Single side-chain swaps in a minibinder against the phosphohistidine phosphatase SixA

The target was the phosphohistidine phosphatase SixA from Neptuniibacter.

Target sequence: MKIFVMRHGEAEFHASSDKSRQLTVRGRLQVETKAKSILCLLSEVDIILHSSYTRAKQTAEIMADTLKLKDVEELEHWTPDSDPRNAISSLEGVVDRTPLIVTHMPLISYVEALLCDGNMVSPAGFNCAEIVQIEAEWPAIGLGFNAIRF

Starting binder sequence: SRTLEGALERMLEKAKERMKGEPTGKEVQRNYNFLKLIKDKEDPKYKEHKKITDELEKKYLKSENFPREN

A model of the two together, with the target as the first chain:
Amino acid sequence: MKIFVMRHGEAEFHASSDKSRQLTVRGRLQVETKAKSILCLLSEVDIILHSSYTRAKQTAEIMADTLKLKDVEELEHWTPDSDPRNAISSLEGVVDRTPLIVTHMPLISYVEALLCDGNMVSPAGFNCAEIVQIEAEWPAIGLGFNAIRF
Amino acid sequence: SRTLEGALERMLEKAKERMKGEPTGKEVQRNYNFLKLIKDKEDPKYKEHKKITDELEKKYLKSENFPREN
């Protein structure tokens, strides 16, 4: 399967809560520009999943609109403070799909490291709106390969 | 429908194909990581995959992909 994991776009610093922080105008443009620049690669995506956080949901909605996808769902275990092992296990629910998951630092770096390296020794940072494509025969620790950043 | 048993078959076929080339340490480790997911160690497909993975490791250790201290 192919798995796409994305960090949300740039978000406002000020909000009533961290969970409610919204994308900036620049953040919306980052997301839209990213999707258009790699549209052919993203054409295989058939479901968009996102954390419960507003900035992830807004990012997912822009991705869905740009990709002309209707299948957009909120997923547990993909918030900034989630256990990356639980995040990876949740992908068993979408093994028949080609998901794009919108999530956060630092979780996204740990998920990539766990999937591809089998450990979290050297997690690499993600910029806002950055996407990794990972291949795996099964979504489990140490089974990821051919990771490509965009 | 994609299943763990289906993934076992695909990983086995991929391992057989890698025997024709020069395996990397990451490829060998990925196969061992997959075998850890299989609970039924008496499954004939598990045993075959384990055998092929052990052969891949031996080939890797003899290959130019294996780092040497010099």

All structures and binding outcomes described here were predicted from computer models of the interface, and none was measured.

The first mutant, Arg2→Leu, altered the binder's N-terminal loop, where the arginine lay against target Met1 and Val95, hydrogen-bonded to the Val95 backbone and used its own backbone to bond to target Asp96. The result was a loss of predicted affinity, and the starting design remained the current lead. Leu2 made no lasting contact with the target, suggesting that a shorter, purely hydrophobic side chain could not secure this loop.

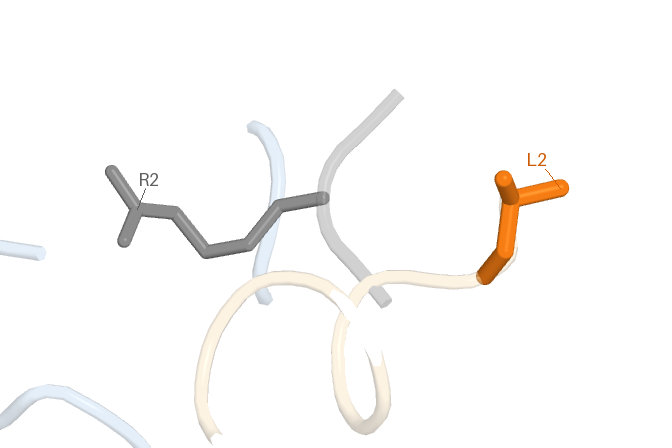
Arg2→Leu, with the old binder laid onto the new pose, the old side chain gray and the new one orange; target residues, blue in other close-ups, are too distant to be drawn. Throughout, dashed lines are the polar contacts of just the one model drawn; the text goes by what most predictions agree on, which may be fewer bonds.

In helix 2, Arg30→Lys replaced a side chain that rested on target Leu143 and Phe145. The model suggested that this swap severely hindered recognition of the target, and it was dropped. The mutant could not be placed on the target with confidence. Since lysine kept the positive charge, arginine's reach or flat guanidinium group was probably what mattered.

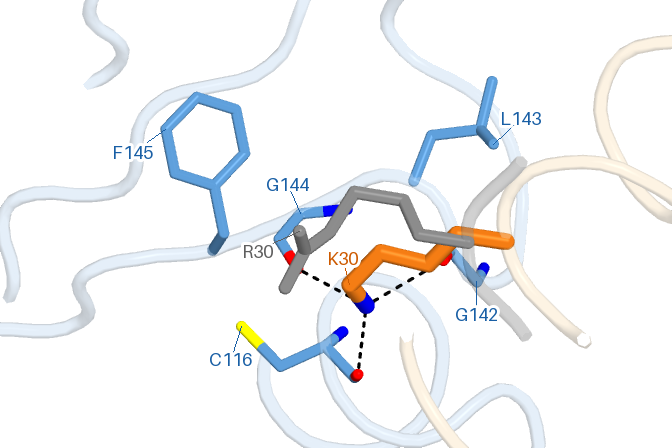
Arg30→Lys with target Cys116 and Gly142 through Phe145.

Binder Arg10, in helix 1, lay against target Glu137 and formed a salt bridge with it. With Arg10→Asn, engagement was predicted to be preserved, and the current lead was retained. Asn10 hydrogen-bonded to Glu137, while binder Ala7 lost contact with target Trp138. A neutral polar partner apparently could stand in for the salt bridge.

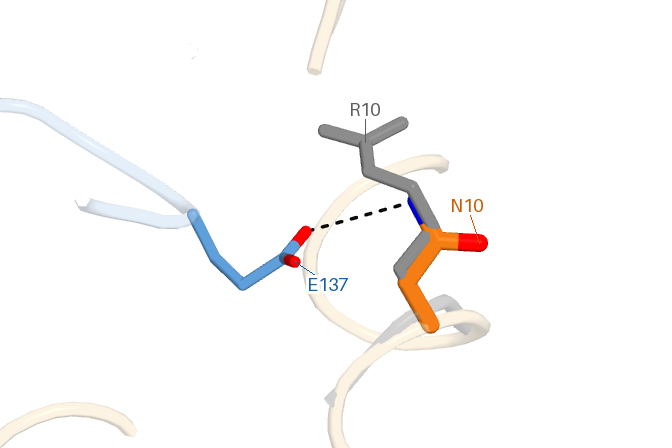
Arg10→Asn with target Glu137.

Ser1→Lys changed the binder's first residue, which only grazed target Asp96. Predicted affinity was on a par with the current lead, so the swap was not adopted. Lys1 was just as marginal a partner for Asp96, perhaps because the chain end was too mobile to hold the opposite charges together.

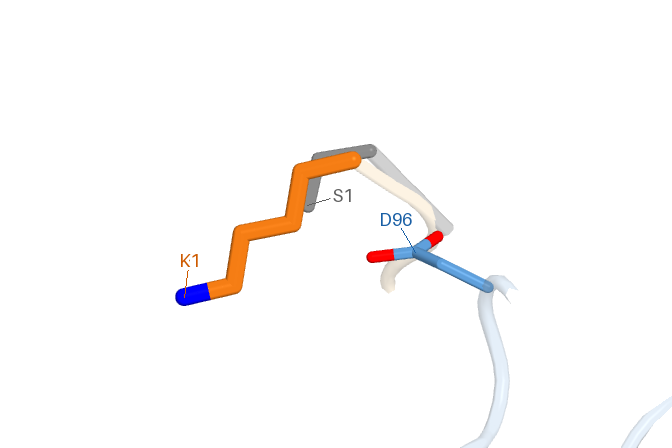
Ser1→Lys with target Asp96.

Leu4→His replaced a helix 1 leucine that sat against target Trp138. Modelling indicated that the swap hindered recognition, and it was discarded. No reliable bound arrangement emerged, so the new contacts were unknown, but the more polar histidine may have covered the indole ring less well than leucine.

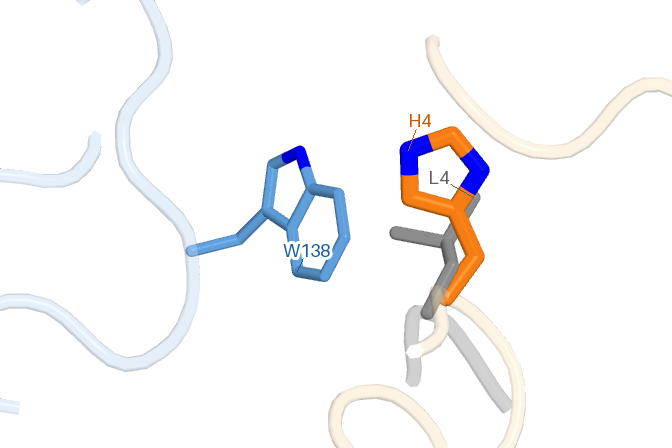
Leu4→His with target Trp138.

Binder Leu37, in helix 2, was in contact with target Ala140. When the binder took on Leu37→Glu, its predicted engagement was impaired, and the current lead stood. Glu37 still reached Ala140, so the likely cost lay in drawing a carboxylate out of water to face a methyl group that offered no compensating bond.

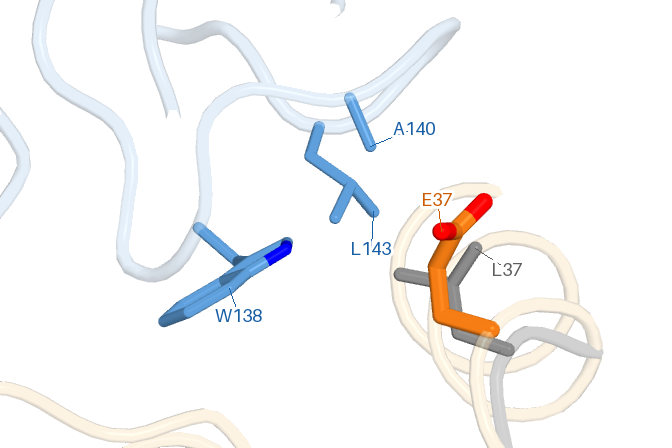
Leu37→Glu with target Trp138, Ala140 and Leu143.

Arg18→Gln changed a helix 1 residue that had no persistent contact with the target. The mutant showed a gain in predicted affinity and became the current lead. Gln18 also stayed clear of the target, but binder Lys14 now met target Glu137. The benefit was presumably indirect, with removal of a positive charge one helical turn away letting Lys14 settle differently.

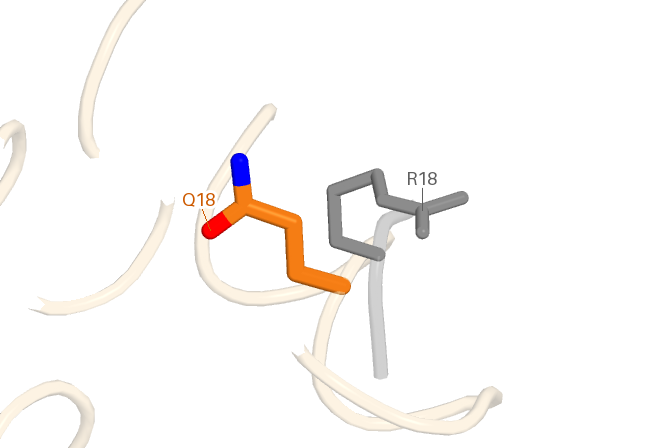
Arg18→Gln, with no target residue near enough to be drawn.

Ala7→Gly removed the helix 1 methyl group that touched target Trp138. The model suggested that recognition was greatly hindered, and the swap was rejected. Gly7 held no stable contact, binder Leu37 left target Ala140, and binder Lys26 formed a salt bridge with target Asp117, hinting at a shifted binder. Because the Ala7 contact had vanished harmlessly in the Arg10→Asn mutant, glycine's tendency to loosen helices probably contributed here.

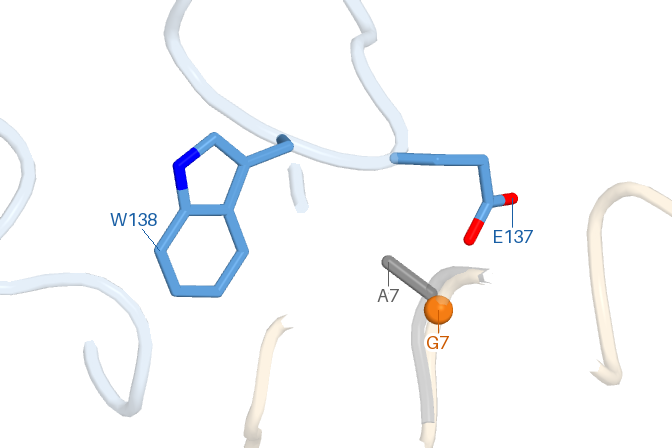
Ala7→Gly with target Glu137 and Trp138.

Arg30→Trp put a large aromatic group where the binder's arginine met target Leu143 and Phe145. Engagement was predicted to be badly impaired, leaving the current lead in place. Trp30 touched both residues, but binder Ala7 parted from target Trp138. The rigid, bulky ring may have kept the local contacts at the expense of the fit of helix 1.

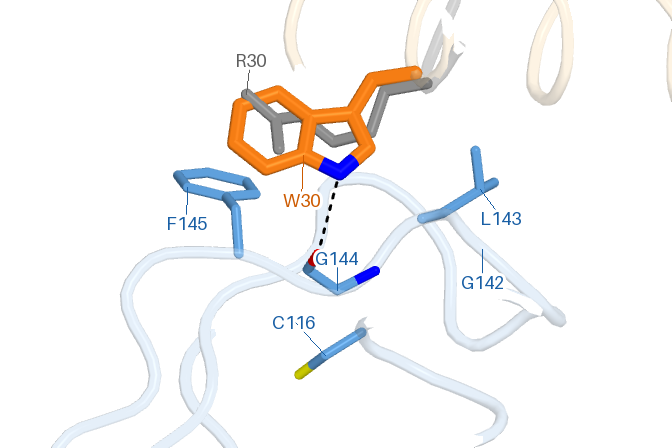
Arg30→Trp with target Cys116 and Gly142 through Phe145.

Arg2→Glu reversed the charge of the loop residue that held target Met1, Val95 and Asp96. The loss of predicted affinity was large, and the mutant was set aside. Glu2 only leaned on Asp96, without the hydrogen bonds or the contacts to Met1 and Val95. Repulsion between the two carboxylates plausibly added to the cost.

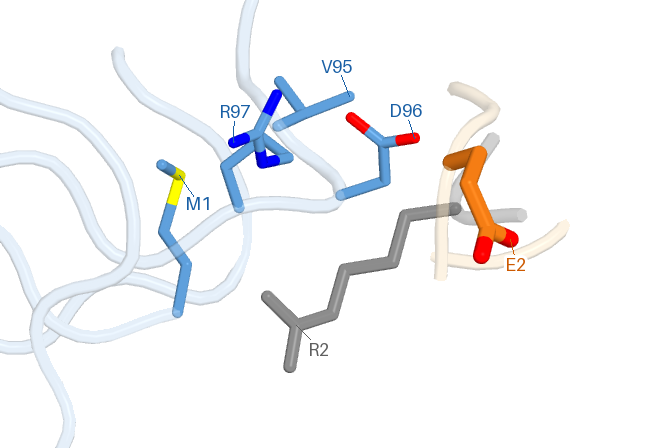
Arg2→Glu with target Met1, Val95, Asp96 and Arg97.

Phe34→Met exchanged a helix 2 ring that lay on target Leu143 for a flexible hydrophobic chain. According to the model, this enhanced recognition, and the mutant, which also carried Gln18, became the current lead. Met34 kept the Leu143 contact and binder Met11 joined it there, while target Glu137 gained binder Ala7 as a neighbour and lost Lys14. The slimmer methionine may have let both helices seat more snugly.

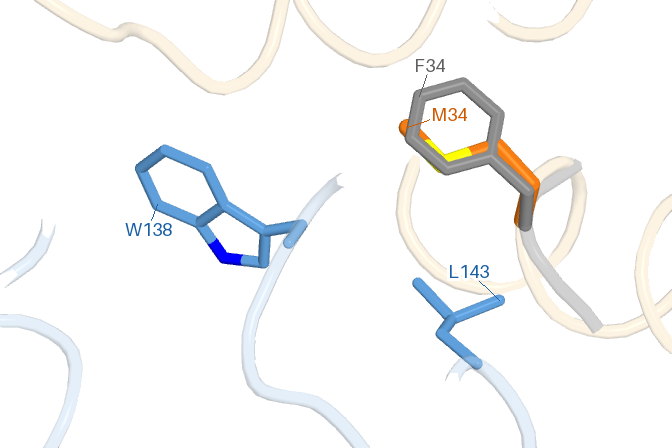
Phe34→Met with target Trp138 and Leu143.

Ser1→His returned to the binder's terminal serine, which still only brushed target Asp96. Engagement was expected to be preserved, and the swap was not carried forward. His1 formed a hydrogen bond with Asp96, but a bond at an exposed chain end probably offered little over bonding to water.

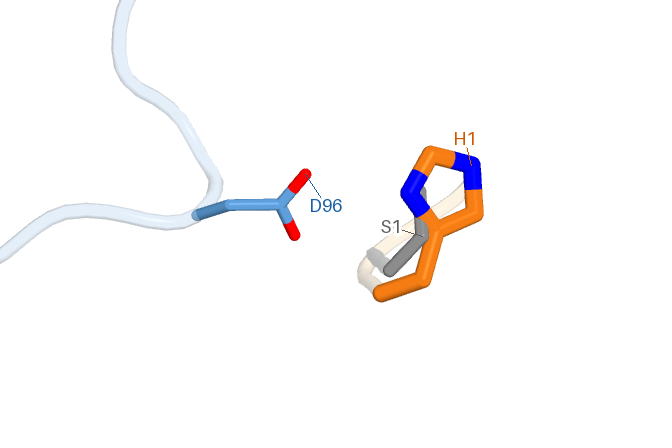
Ser1→His with target Asp96.

Arg2→Leu was then made in the current lead, where the arginine retained its contacts with target Met1, Val95 and Asp96. Predicted affinity fell, and the arginine was kept. This time Leu2 rested against Asp96, but the hydrogen bonds and the contacts with Met1 and Val95 were gone, again implying that leucine lacked the necessary reach and polar tip.

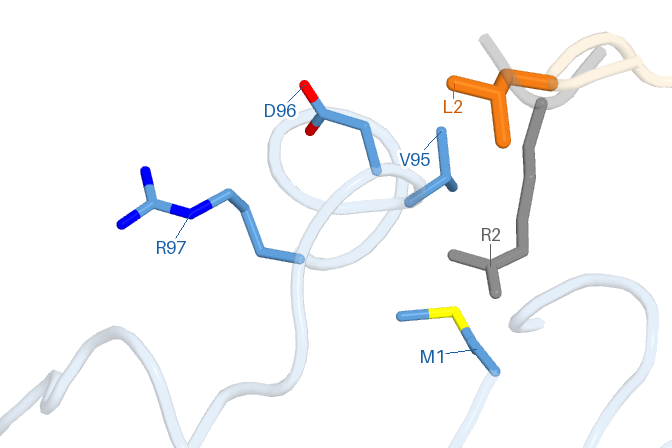
Arg2→Leu with target Met1, Val95, Asp96 and Arg97.

Arg2→Lys placed a different basic residue at the same site, beside target Met1, Val95 and Asp96. The model suggested that recognition was essentially unaffected, and the current lead did not change. Lys2 kept the Val95 contact and the backbone hydrogen bond to Asp96, but gave up Met1 and the bond to the Val95 backbone. A long, positive side chain appeared sufficient, which would also account for the results with leucine and glutamate.

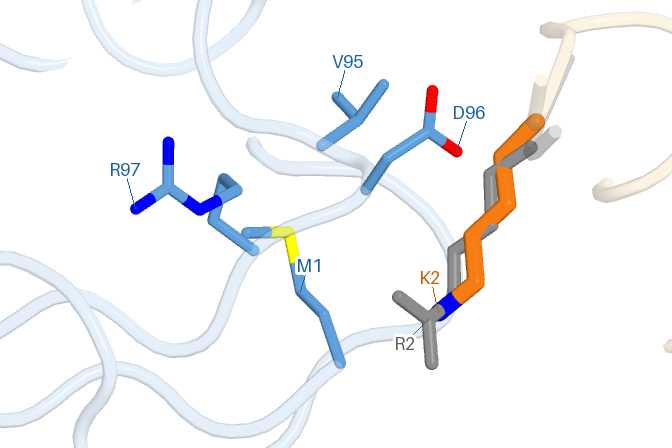
Arg2→Lys with target Met1, Val95, Asp96 and Arg97.

Arg30→His shortened the helix 2 side chain that spanned target Leu143 and Phe145. With this swap, predicted engagement was strongly impaired, and the mutant was dropped. His30 touched Phe145 and hydrogen-bonded to the backbone of target Gly142, but no longer met Leu143. Together with lysine and tryptophan, this suggested that the site needed arginine's combination of length, flexibility and a flat, charged tip.

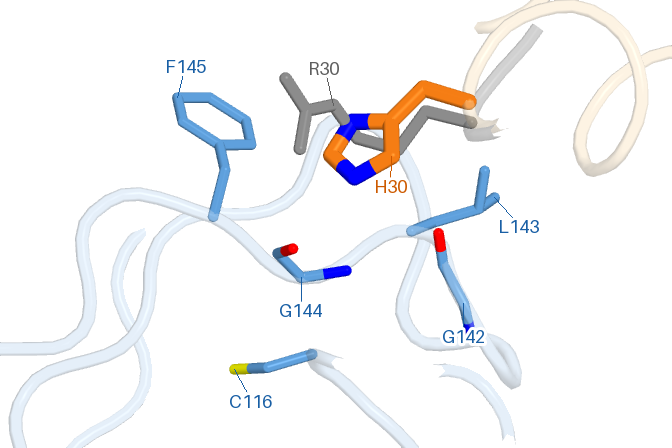
Arg30→His with target Cys116 and Gly142 through Phe145.

His49→Phe altered helix 3 of the binder, at a position with no sustained target contact. Predicted affinity rose, and the mutant became the current lead. Phe49 likewise stayed off the target, and binder Met11 lost its contact with target Leu143, so the contacts did not explain the gain. The more hydrophobic ring might have steadied the binder's own fold.

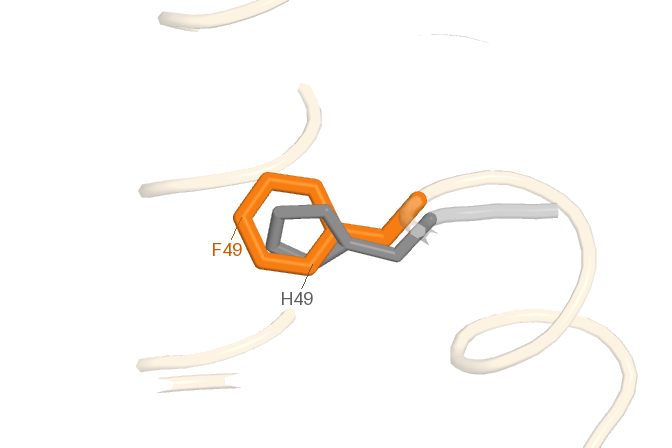
His49→Phe, with no target residue near enough to be drawn.

Ser1→His was repeated in this background, where the serine now hydrogen-bonded to target Asp96. Modelling indicated no appreciable effect on recognition, and the serine stayed. His1 only skimmed Asp96, so gaining and losing this bond had both made little difference, as would be expected of a peripheral contact.

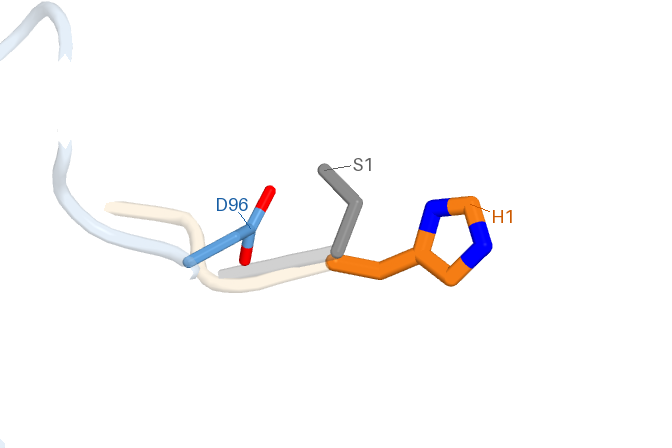
Ser1→His with target Asp96.

Arg2→Lys was also repeated, with the arginine still engaging target Met1, Val95 and Asp96. Engagement was predicted to be preserved, and the current lead was kept. Lys2 again retained only the Val95 contact and the backbone bond to Asp96, supporting the inference that arginine's additional interactions were dispensable.

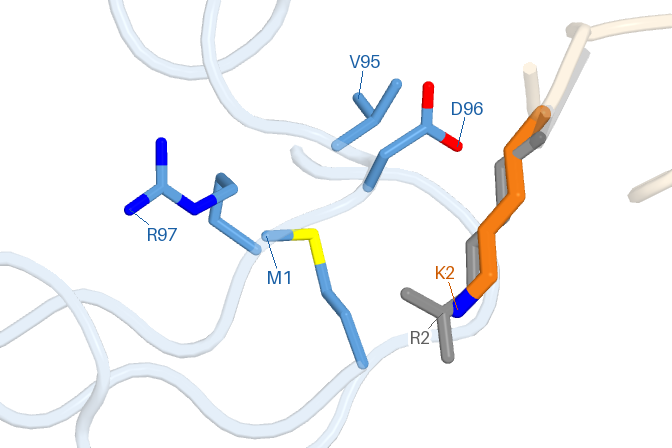
Arg2→Lys with target Met1, Val95, Asp96 and Arg97.

The best design overall carried Arg18→Gln/Phe34→Met/His49→Phe. It was predicted to bind far better than the starting design, and its interface was modelled with confidence.

Final binder sequence: SRTLEGALERMLEKAKEQMKGEPTGKEVQRNYNMLKLIKDKEDPKYKEFKKITDELEKKYLKSENFPREN

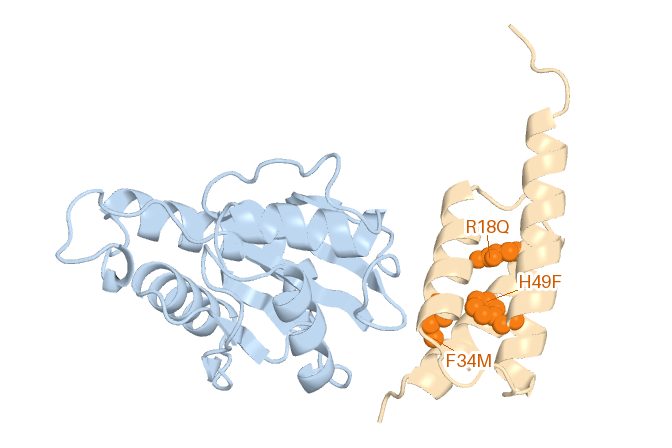
The whole final complex, with the target pale blue, the binder pale orange and the side chains that differ from the start as orange spheres.

Overall, the predictions favored a binder that held two loop regions of the target. At target Val95 and Asp96, they called for a long, positive side chain at binder position 2, either arginine or lysine, while position 1 accepted each residue tried. At target Trp138, they preferred leucine at binder position 4 and alanine at position 7. Target Glu137 was surrounded in the final model by binder Ala7, Arg10, Met11 and Lys14, with salt bridges from both basic residues, although asparagine had served about as well at position 10 in the starting design.

Along target Ala140 to Phe145, the predictions favored arginine at binder position 30, a flexible methionine over phenylalanine at 34 and a hydrophobic leucine at 37. Binder Asn33 hydrogen-bonded to the backbone of target Gly142 but was never varied. Away from the interface, binder Gln18 and Phe49 were preferred, probably for indirect reasons. The swaps to avoid, by these predictions, were glutamate at position 2 or 37, leucine at 2, histidine at 4, glycine at 7 and every tested replacement of Arg30, even lysine.